A minibinder against ribosomal protein uL30

A tryptophan, the only one in the target, lay on a strand beside loops and a helix at the site studied here. The target was large ribosomal subunit protein uL30 from Koribacter versatilis, and the binder was a helical miniprotein of 92 residues.

Target sequence: MPRTRKKVEVKVAPKGAKLQLKWIRSAIQAPVKHKLVIKGLGFTRLNQVIVREDSPSIRGMVAKVPHLVEIVQQ

Starting binder: MRKLSKEELEEIAMAVEMFGVEIEDSGYNPKVIEEDIESFYKFFAKRFGSRFARRQVRHMKRFIREYKRKGIIPSAKEAANFLFRKVMEDLQ

Predicted starting complex, target first:
């Protein structure tokens, strides 16, 4: 049974909507689990801006590291 | 020197790996990697003291200068492997 109660807490994103994410601060001192979030988002260098699909999964990952990653305007 | 736990070894390995990732595409510009160097120092200073941390920074800076002199950019993996080896050598 799929979940039919999905709640997007932010403005509704159209199909194929994108997020721009910036890795804004060194993760060297961060706990291993936060380092893994940086790698899992697909960052390859500090201060990089990357594009990911705007999804609850991606937003959830970003929410775990608000001090390391910010959402920038597209 | 004291034996390192599996957790301590993992923390060191991840820290040097993350550092390599953070500097790989920077072009080794000191102004670009200043925060990375500070973070690298603080990681080791907290765990092993400032003298040990300064030594690791010295190893890292020499590594970067060597590659810049050769006109090549090391991979994140090369940097991580080099720095991890130096950390282990200095702990022994």

All structures and binding effects were predicted by computation, and none was measured. Each round made substitutions in the parent, meaning the best binder up to that point. The first parent was the starting design, which had no reliable placement on the target.

Round 1 combined E17L and F19V in binder helix 1 with S39D in helix 2, and gave a poorer predicted binder. Neither parent nor variant docked convincingly, so contacts could not explain the difference.

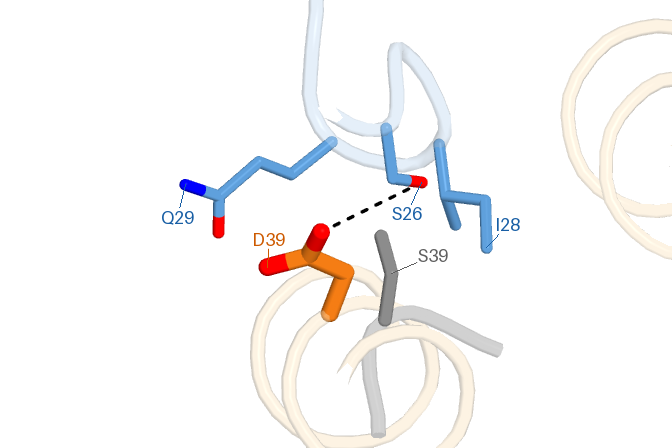
S39D near target S26, I28 and Q29, with the old side chain gray, the new one orange and target residues blue. Here and below, any dashes link polar atoms that lie close in one sampled model; some don't hold up in repeat predictions, and the text doesn't count them.

In round 2, E35T in helix 2 scored below the parent. It exchanged an acid for a short, neutral side chain, but again there was no dependable pose to interpret. The starting design remained the parent.

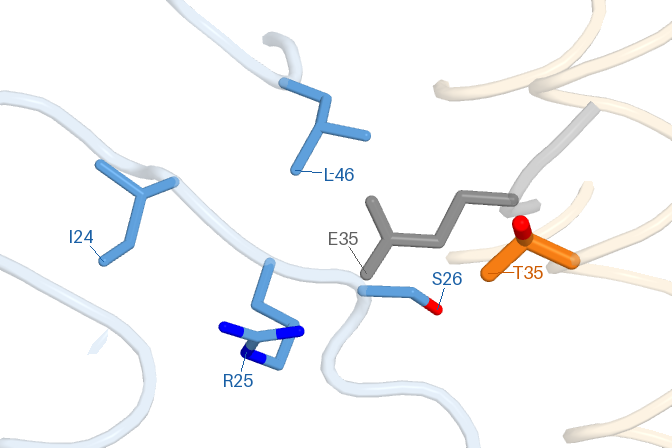
E35T with target I24, R25, S26 and L46.

Round 3 brought D25G, F40W and K42N, which together were predicted to stabilize the complex greatly. A defined pose emerged: in helix 2, W40 rested on target I28 and N42 on target Q29, while G25 in helix 1 grazed target R45. Covering a hydrophobic isoleucine with a broad ring may have helped, but no substitution was tested alone. All three were carried forward.

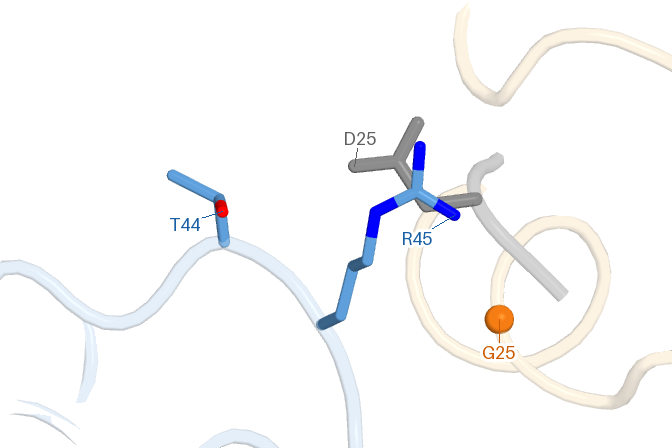
D25G beside target T44 and R45.

M14E, in round 4, was expected to reduce affinity sharply. In the parent, M14 of helix 1 lay against K35 and L36 of the target helix, whereas the variant had no reliable pose. Methionine probably suited the leucine and the hydrocarbon stem of the lysine, where a carboxylate would be costly to bury.

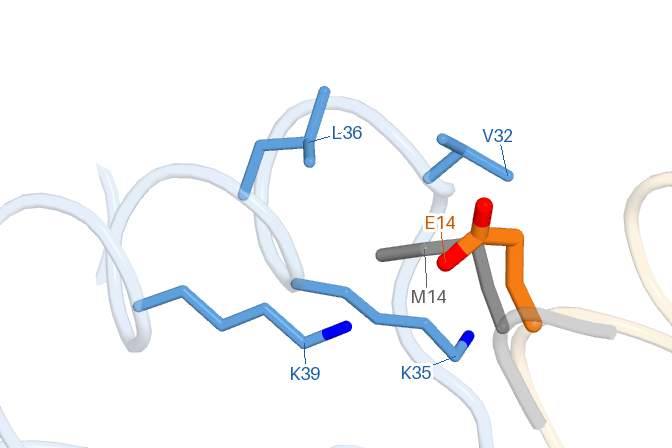
M14E with target V32, K35, L36 and K39.

Round 5 tested A15F, a far poorer predicted binder. Binder A15 had only brushed target I28 and K35, and with phenylalanine the placement became uncertain. The light contact may have marked a gap too tight for a ring.

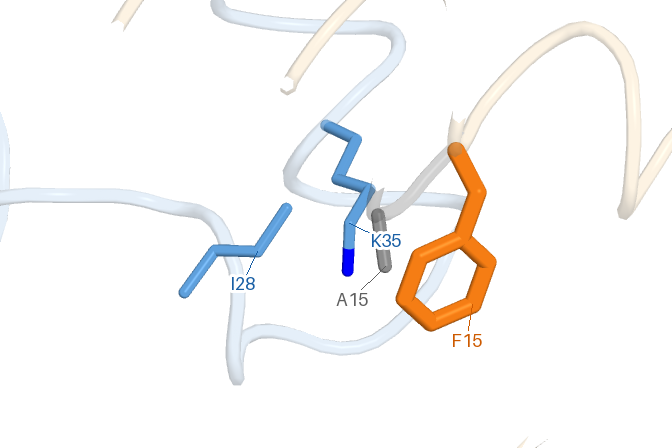
A15F near target I28 and K35.

In round 6, D36I in helix 2 was expected to enhance affinity greatly, and it became part of the parent. The aspartate had pressed against target I28, yet the isoleucine made only slight contact there. Nearby, binder S39 traded packing against target Q29 for a hydrogen bond to its backbone, and binder F43 settled against the same glutamine. The benefit plausibly came from removing a charge beside a hydrophobic residue and letting the helix seat better.

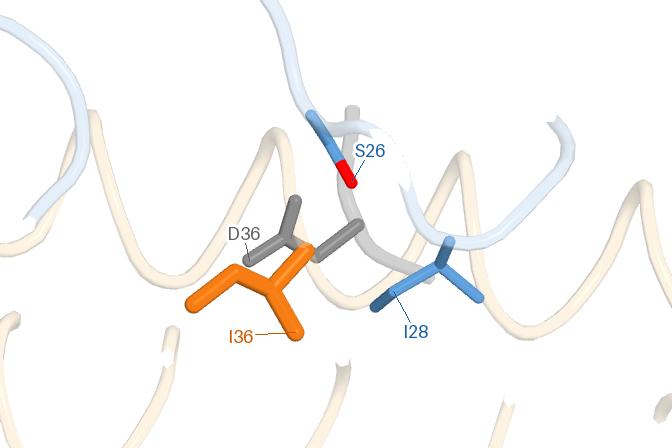
D36I beside target S26 and I28.

Round 7 paired F19W with G25Q and scored far below the parent. Binder F19 had leaned on target I28, but W19 found no lasting partner. Q25 reached further than glycine, lying against target R45 and hydrogen bonding to the backbone of target L46. The binder shifted, gaining a salt bridge from its E22 to target K35, while its M14 lost target V32 and L36 and its M18 lost target A27. The new contacts apparently did not repay the lost packing.

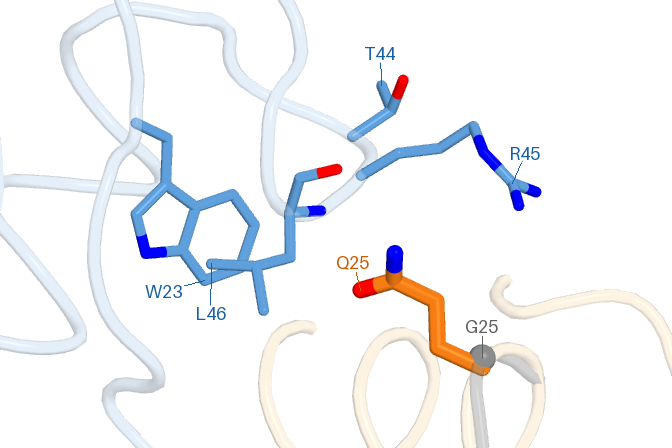
G25Q with target W23, T44, R45 and L46, the old binder laid onto the new pose.

M14E, S39D and S50E, in round 8, were predicted to destabilize the complex severely, and no credible pose remained. Binder M14 had covered target V32, K35 and L36. Binder S39 had touched target I28 and hydrogen bonded to target S26 and the Q29 backbone, while S50 in helix 3 had no steady contact. Given round 4, M14E alone may have been enough to cause the drop.

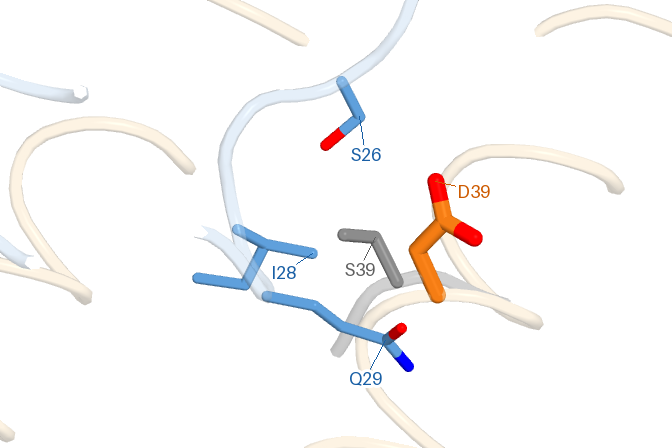
S39D with target S26, I28 and Q29.

Round 9 put V32S, S39Y and F43I into helix 2, giving a much poorer predicted binder that could not be placed with confidence. The substitutions altered three contact points together: binder V32 on target L46, binder S39 against the target S26 to Q29 loop, and binder F43 on target Q29. Their separate costs were unknown.

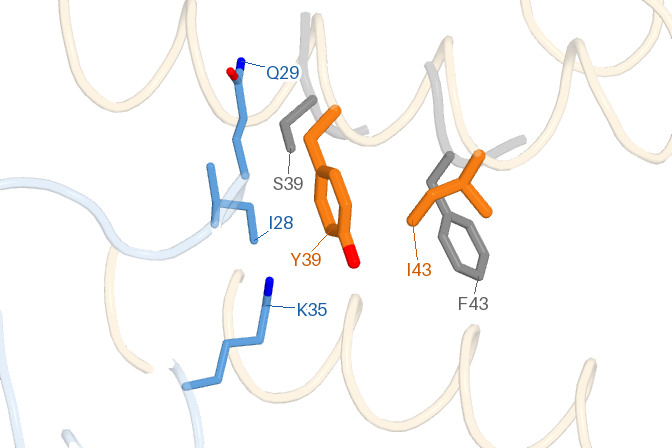
S39Y and F43I with target I28, Q29 and K35, the old binder superimposed on the new pose.

In round 10, E11Y, A15Y and V21M in helix 1 were expected to hurt binding badly. Yet each new side chain made more contact than the old. Y11 lay on target V32, Y15 packed and hydrogen bonded at target I28 and K35, and M21 kept target W23 while adding T44 and a backbone hydrogen bond with L46. However, binder M14, M18 and V32 lost their packing on target L36, A27 and L46, respectively. The added bulk may have levered better-fitting residues away.

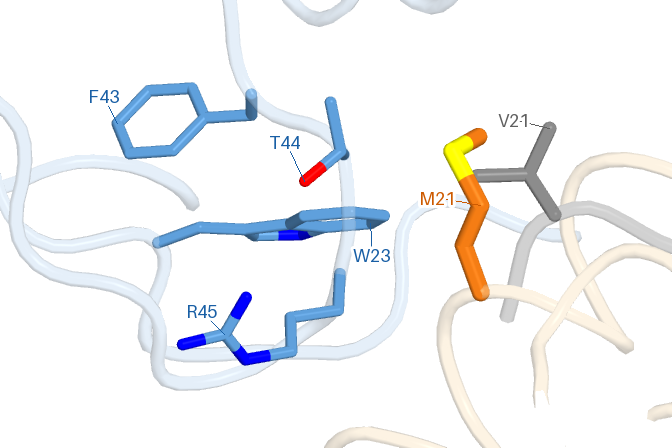
V21M among target W23, F43, T44 and R45.

Round 11 made S39F alone, which scored below the parent. Phenylalanine still met target I28 but could not reproduce the serine's hydrogen bonds to target S26 and Q29. Binder E35 also lost its hold on target R25 and S26, although helix 1 gained some packing. This suggested that a small hydroxyl suited the loop better than a large nonpolar surface.

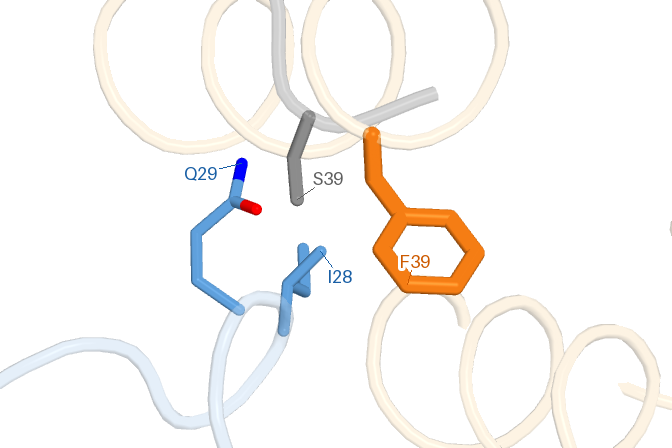
S39F near target I28 and Q29, the old binder overlaid on the new pose.

A15N, in round 12, was predicted to destabilize the complex strongly. Alanine's glancing contact with target I28 and K35 gave way to an uncertain pose. Since phenylalanine, tyrosine and asparagine had all appeared here in much poorer predicted binders, size seemed a likelier problem than polarity.

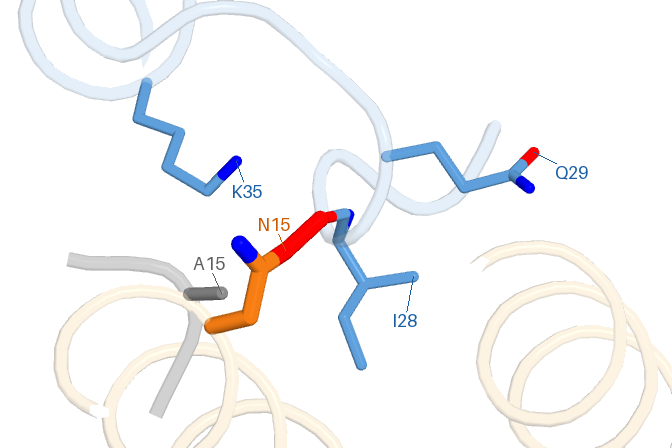
A15N with target I28, Q29 and K35.

Round 13 combined V21I, W40F and V57A and was expected to reduce affinity. Binder residue 21 moved from target W23 to K39, F40 lay closer against target I28 than W40 had, and residue 57 stayed out of the interface. Binder S39 switched its hydrogen bond from the backbone to the side chain of target Q29, and binder M14 and F19 lost target L36 and I28, respectively. No single cause could be separated.

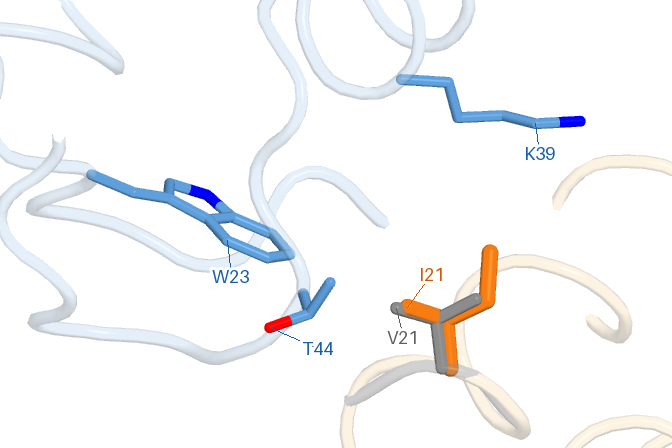
V21I near target W23, K39 and T44.

In round 14, V32E, E66K and N81K gave a poorer predicted binder. Binder E32 kept the valine's contact with target L46 and added a salt bridge to target R45, but binder V21 no longer packed against target W23, nor binder E35 against target R25. An exposed salt bridge may have been worth less than that packing. Binder positions 66 and 81 had no steady target contact, though indirect effects remained possible.

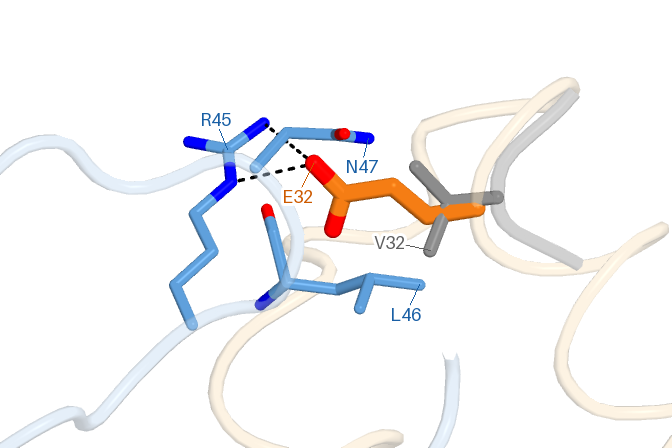
V32E beside target R45, L46 and N47.

G25E with K46Y, in round 15, scored far below the parent. Binder G25 had skimmed target T44 and R45, and binder K46 had skimmed target Q29, but the variant lacked a dependable pose. Such light contacts explained little, although the result fitted a preference for glycine at binder position 25.

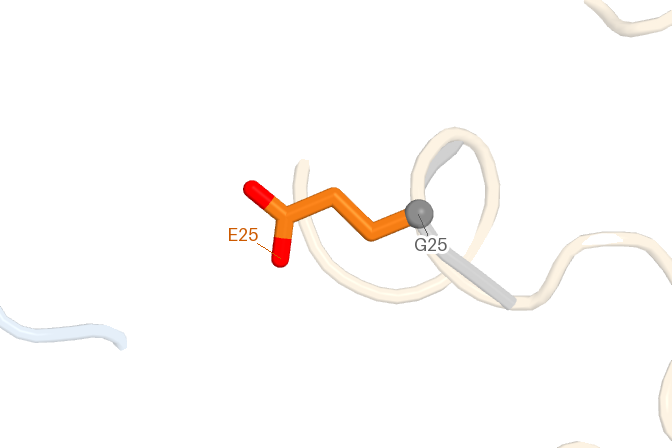
G25E, with the old binder laid onto the new pose and no target residue near enough to draw.

Round 16 paired F19A with Y28G and was expected to help slightly, so both were kept. Binder A19 still rested on target I28, suggesting that the ring was dispensable. Binder residue 28, in a loop, made no steady target contact before or after. The contacts did not explain the small gain.

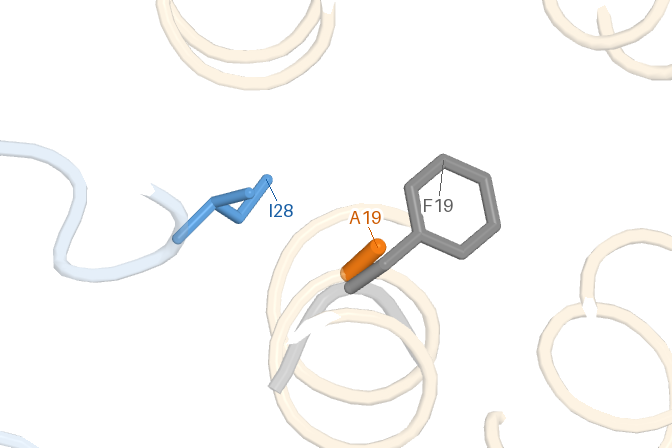
F19A beside target I28.

The round 16 design was the best overall. It carried F19A, D25G, Y28G, D36I, F40W and K42N, had a confidently modelled interface, and was a far better predicted binder than the start.

Final binder: MRKLSKEELEEIAMAVEMAGVEIEGSGGNPKVIEEIIESWYNFFAKRFGSRFARRQVRHMKRFIREYKRKGIIPSAKEAANFLFRKVMEDLQ

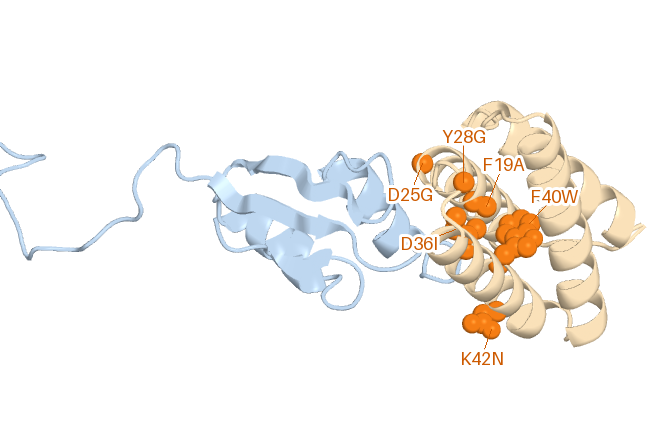
The final complex, with the target pale blue, the binder pale orange and side chains that differ from the start as orange spheres.

The predictions favored a binder that laid two helices around target I28 and its loop. On helix 1, this meant nonpolar M14 against target V32, K35 and L36, M18 across target W23, A27, I28 and K35, and V21 on target W23. Binder E17 formed a salt bridge with target K39, and binder E22 hydrogen bonded to target S26 and the A27 backbone, though neither was tested alone. Small binder residues fared best at 15, 19 and 25, with the clearest evidence for alanine at 15.

On helix 2, the predictions favored a small hydrogen-bonding serine at 39 and isoleucine over aspartate at 36. These were supported by binder V32 on target L46, binder E35 at target R25 and S26, and binder N42 and F43 on target Q29. The features to avoid in the binder were acids at 14 or 36, larger side chains at 15 or 39, and new contacts gained at the expense of the existing nonpolar packing.